Substitutions in a minibinder against an integrase zinc-binding domain-containing protein

The target was an integrase zinc-binding domain-containing protein from Glomeraceae, possibly a single domain of it. Its site was mostly helical and rich in lysine.

Target sequence: MEYTFISRNTFNEIVENYITSLPTSKQEKALINIDLLNKIKEILLNPKDQNIYNKLTRDWAKKKFKLQEITPNDYRVIVKASNNPVLTVENMYEILCQTHAEITQHGGQKQTWKSVTEKWGWIKQDIVEKFINNCTICAVRKPSFHPLAAKPIIAKNFLSHVQVNC

Starting binder, 86 residues: HIMARLLSRMIGLVDKAASFLLDQPDDDRWDLAVRLYDIDARMRNLRDRIRNGQPSSLEEFRQLYREMIVALREVEAVAREIARAQ

The site comprised target Ser25, Lys26, Lys55, Leu56, Asp59, Trp60, Lys63 and Lys64 in helices, and Lys29 and Asn157 in loops. All structures and outcomes were computed, not measured. Each variant was made from and compared with the best design so far, called the working design.

1. W30I/D40E rendered the binder far less sticky toward the target in the prediction. In binder helix 2, Trp30 had hydrogen-bonded to the backbone of target Ser25 and lain against Ser25, Lys26, Lys29, Leu56 and Trp60, while binder Asp40 had only grazed target Lys55. The variant could not be placed reliably, and neither substitution could be blamed alone.

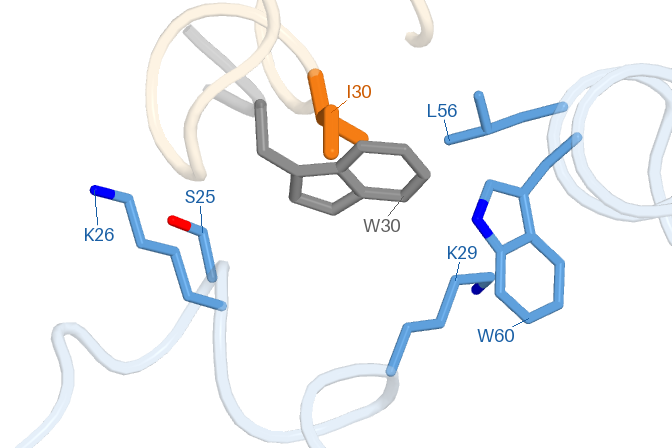
W30I laid onto the earlier pose near target Ser25, Lys26, Lys29, Leu56 and Trp60, with the old side chain gray, the new one orange and target residues blue. Here and below, any dashes link polar atoms that lie close in one sampled model; only those that persist from model to model count as bonds in the text.

2. Binding was examined for W30H, and the predicted result was a loss relative to the working design. Binder His30 only brushed target Ser25, Lys29, Leu56 and Trp60, probably being too small to replace the indole. Binder Leu22 gained packing against target Leu56 and Trp60, while binder Asp27 lost its packing against target Lys26.

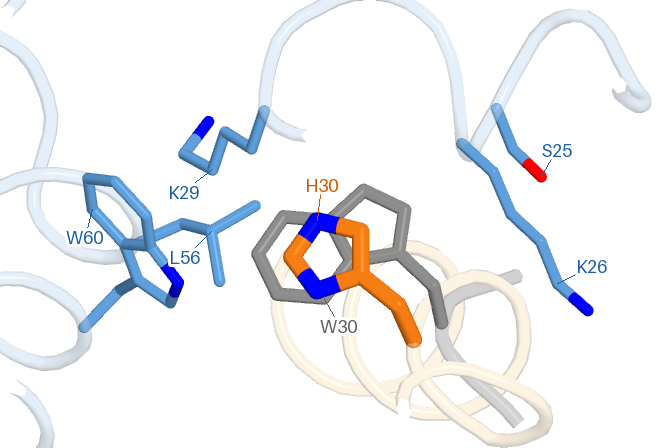
W30H with target Ser25, Lys26, Lys29, Leu56 and Trp60.

3. With Y37Q present, the binder's hold was predicted to loosen greatly. Tyr37, in binder helix 2, had rested against target Lys55, Leu56 and Asp59 and hydrogen-bonded to Asp59. No dependable complex emerged with glutamine, which can form hydrogen bonds but presumably could not replace the ring's broad surface.

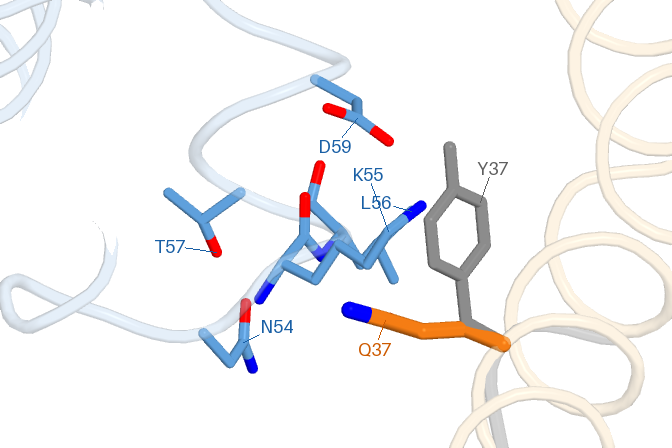
Y37Q laid onto the earlier pose near target Lys55, Leu56 and Asp59.

4. D28K was predicted to make the binder bind better. Asp28, in a binder loop, had formed a salt bridge with target Lys26, whereas Lys28 found no lasting partner, so the contacts did not explain the gain. This variant became the working design.

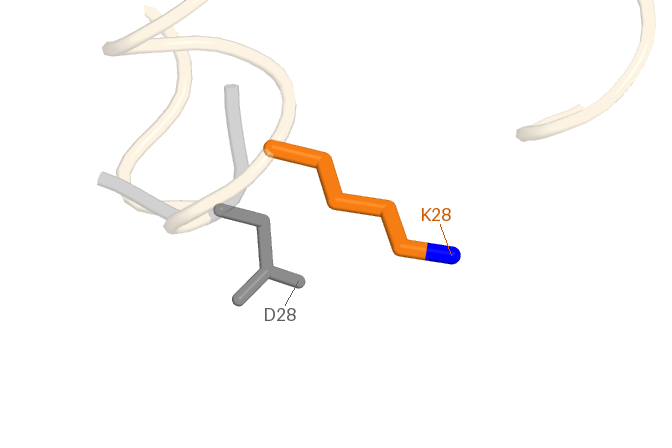
D28K with the old binder laid onto the new pose and no target residue close enough to draw.

5. In the D23V/D31P variant, predicted recognition of the target was far poorer. Binder Asp23 (helix 1) had packed and formed a salt bridge with target Lys63, and binder Asp31 (helix 2) had hydrogen-bonded to target Ser25. The variant's placement was uncertain. Losing either polar contact, or putting proline in a helix, could have been responsible.

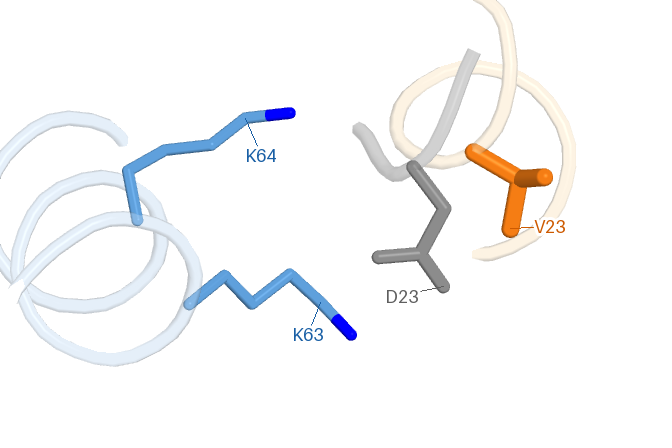
D23V laid onto the earlier pose near target Lys63 and Lys64.

6. D40E/Y65H rendered the modelled binder far stickier. Where binder Asp40 had skimmed target Lys55, the longer Glu40 packed against it and formed a salt bridge. Binder position 65, in helix 3, had no stable target contact before or after, and binder Asp15 came near the like-charged target Asp59. The new bridge was a plausible cause, though neither substitution was tested alone. Both were carried forward.

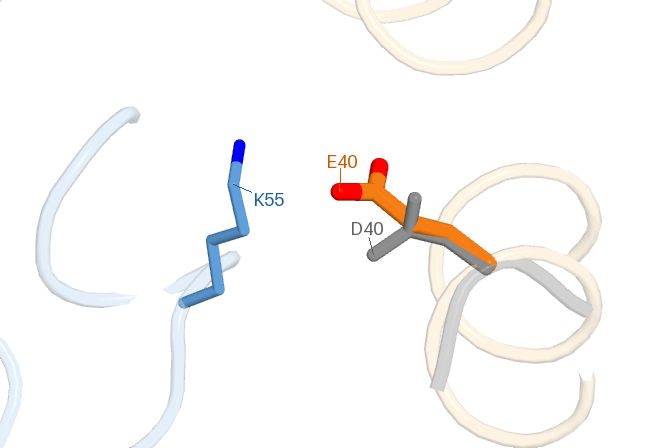
D40E with target Lys55.

7. Binding was examined for S19E/P25L, and the computed result was a large loss. In binder helix 1, Glu19 replaced serine's hydrogen bond to target Lys63 with a salt bridge. Binder loop residue Leu25 grazed target Trp60 and Lys64, where proline had grazed only Lys64. The binder shifted, losing its Leu22 packing against target Leu56 and its Gln24 backbone hydrogen bond to target Lys64. These losses may have outweighed both the bridge and binder Asp15's move away from target Asp59.

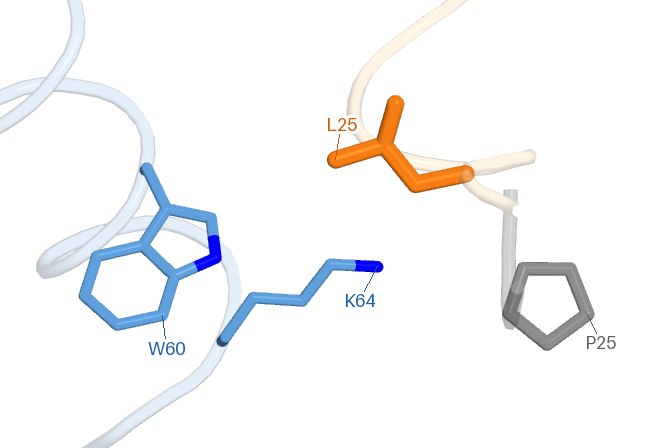
P25L near target Trp60 and Lys64, with the old binder laid onto the new pose.

8. With D23E present, the binder's hold was expected to loosen sharply. Glutamate kept the charge that had paired binder Asp23 with target Lys63, yet no trustworthy complex resulted. Side-chain length therefore seemed to matter here.

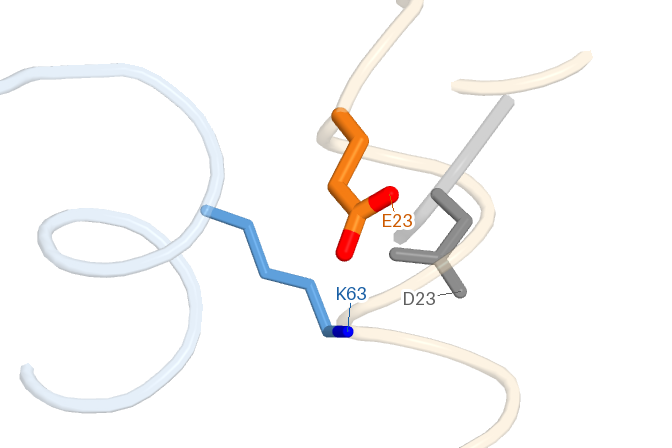
D23E laid onto the earlier pose near target Lys63.

9. A33I was predicted to make the binder bind about the same. Ala33, in binder helix 2, had made no persistent target contact, and isoleucine just reached target Leu56. The pose shifted and binder Leu22 traded packing against target Leu56 for Trp60, perhaps an even exchange. The substitution was not kept.

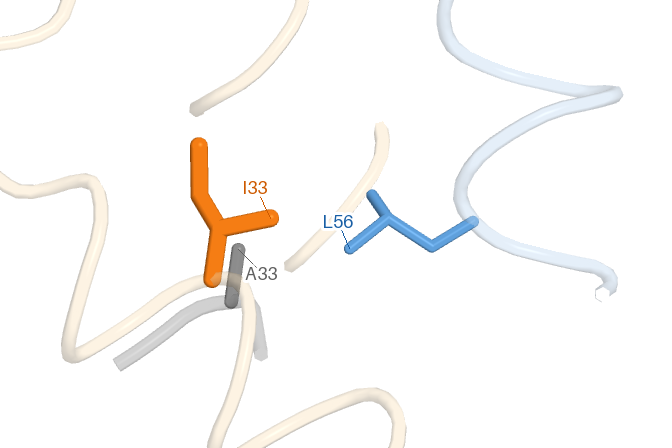
A33I with target Leu56.

10. In the D23Y variant, modelled recognition was far poorer. Binder Tyr23 still lay against target Lys63, but the salt bridge was gone and the binder moved. Together with D23E, this suggested that the position needed both a negative charge and a short side chain.

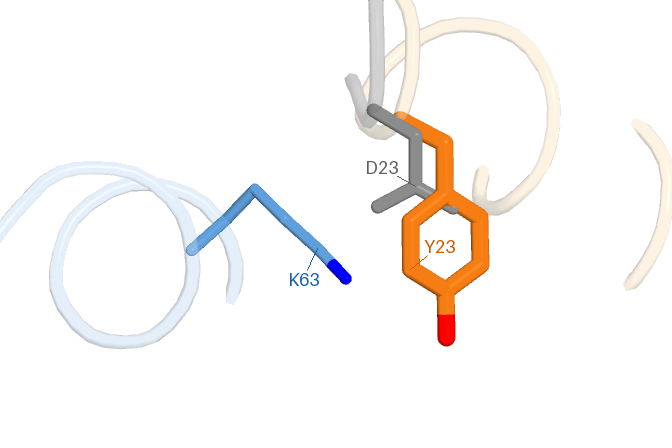
D23Y with target Lys63.

11. L22Q was predicted to render the binder far less sticky. Leu22, in binder helix 1, had nestled against target Leu56, Asp59 and Lys63, with a backbone hydrogen bond to target Lys64. The variant had no reliable pose, and a polar amide probably suited this packing poorly.

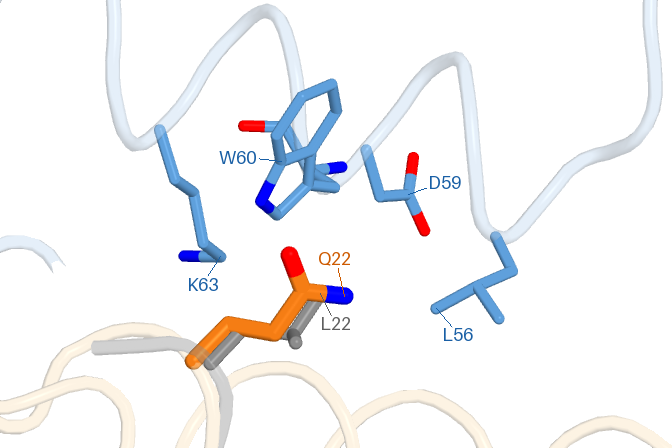
L22Q laid onto the earlier pose near target Leu56, Asp59, Trp60 and Lys63.

12. Binding was examined for L22Y, and the prediction was a large loss relative to the working design. The complex was too uncertain for contacts to be assigned. Tyrosine may have been too bulky for the space binder Leu22 had filled beside target Leu56, Asp59 and Lys63.

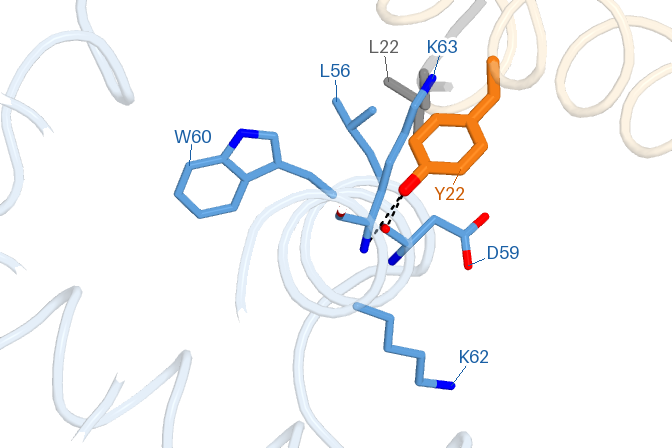
L22Y with target Leu56, Asp59, Trp60, Lys62 and Lys63.

13. With L22S present, the computed hold loosened greatly. Serine, small and polar, gave no credible pose either. The three replacements together suggested that binder Leu22 suited the surface around target Leu56 in both size and hydrophobicity.

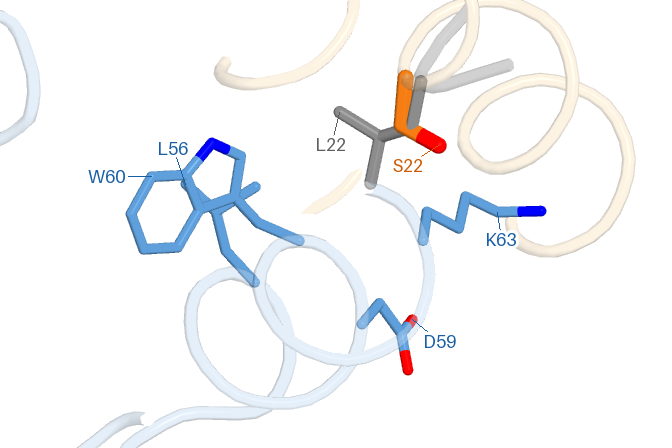
L22S laid onto the earlier pose near target Leu56, Asp59, Trp60 and Lys63.

14. W30V was predicted to make the binder bind far worse, and its position on the target was unresolved. Like isoleucine and histidine, valine was probably too small to span target Ser25, Lys26, Lys29, Leu56 and Trp60 as binder Trp30 had. Its side chain also lacked a hydrogen-bond donor.

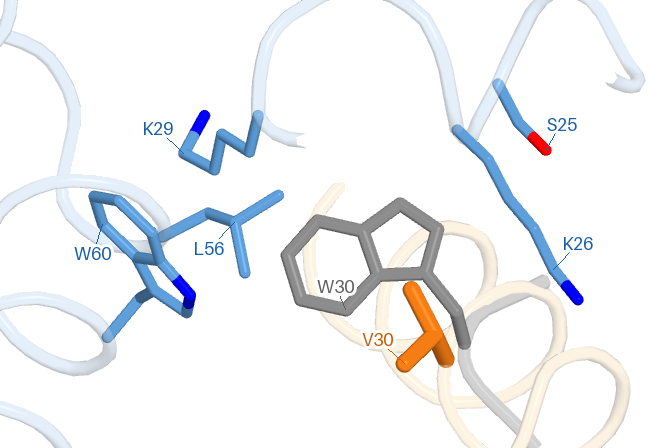
W30V laid onto the earlier pose near target Ser25, Lys26, Lys29, Leu56 and Trp60.

15. In the D26M/E40Y variant, predicted recognition was poorer. Binder loop residue Met26 lightly touched target Lys64, where aspartate had made no lasting contact. Binder Tyr40 kept the packing against target Lys55 but lost the salt bridge, a likely cost that could not be separated from the effect of D26M.

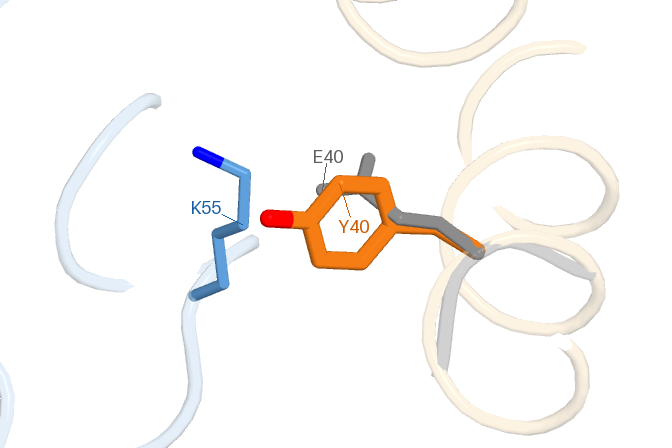
E40Y with target Lys55.

16. D27P rendered the modelled binder less sticky. Binder loop residue Asp27 had packed and formed a salt bridge with target Lys26, which proline scarcely reached, and the pose changed. The lost charge or a stiffer loop could have accounted for this.

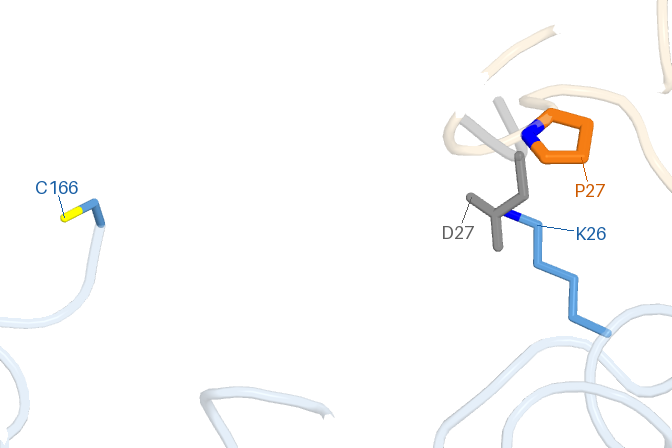
D27P with target Lys26 and Cys166.

17. Binding was examined for V78A, and the predicted result was a gain over the working design. Neither valine nor alanine at this position in binder helix 3 steadily contacted the target. The pose shifted, but no contact explained the gain. The substitution was carried forward.

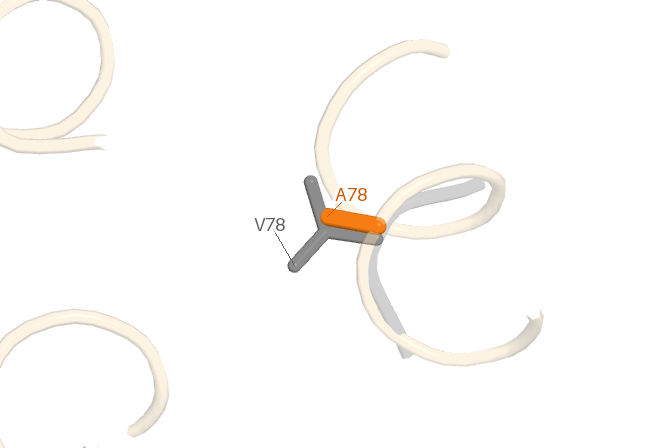
V78A, with no target residue close enough to draw.

18. With Y37Q/R44D present, the binder's hold was predicted to loosen greatly. In helix 2, binder Tyr37 had engaged target Lys55, Leu56 and Asp59, while binder Arg44 had only brushed Lys55. The variant could not be positioned with confidence. Y37Q alone had done similar harm earlier, so it probably sufficed here, leaving the effect of R44D unknown.

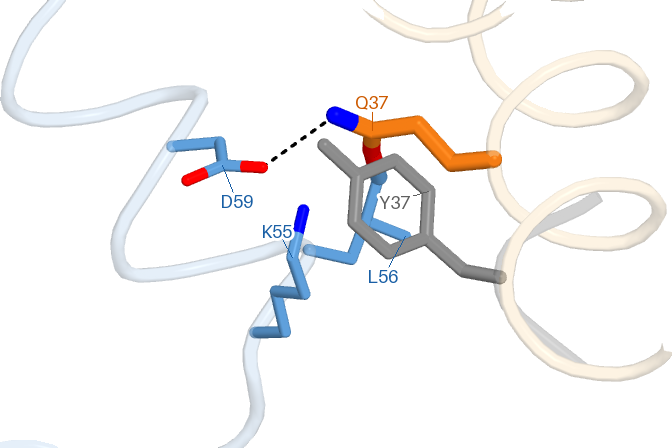
Y37Q with target Lys55, Leu56 and Asp59.

The best design overall carried D28K/D40E/Y65H/V78A. It was predicted to bind far better than the start, and its interface was modelled with confidence.

Final sequence: HIMARLLSRMIGLVDKAASFLLDQPDDKRWDLAVRLYDIEARMRNLRDRIRNGQPSSLEEFRQLHREMIVALREVEAAAREIARAQ

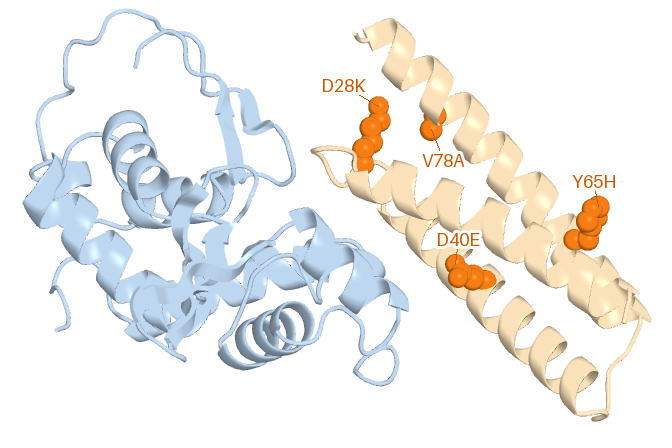
The whole final complex, with the target pale blue, the binder pale orange and side chains that differ from the start as orange spheres.

The predictions favored a binder that gathered three side chains around target Leu56: a medium-sized aliphatic Leu22, a broad Trp30 that also hydrogen-bonded to the target Ser25 backbone, and an aromatic Tyr37 that hydrogen-bonded to target Asp59. Around these they favored acids of suitable reach, with binder Asp23, Asp27 and Glu40 meeting target Lys63, Lys26 and Lys55, respectively. Binder Ser19, Asp31 and the Gln24 backbone added hydrogen bonds, and binder Asp15 bridged to target Lys55 despite lying near target Asp59. Binder Lys28 and Ala78 were preferred without steady target contacts.

The predictions argued against shrinking the binder's aromatic residues at 30 and 37, making position 22 polar or bulky, putting proline at 27, or replacing Asp23, even with glutamate. A salt bridge to this lysine-rich site did not guarantee better predicted binding, and charge appeared most useful where the surrounding packing was preserved.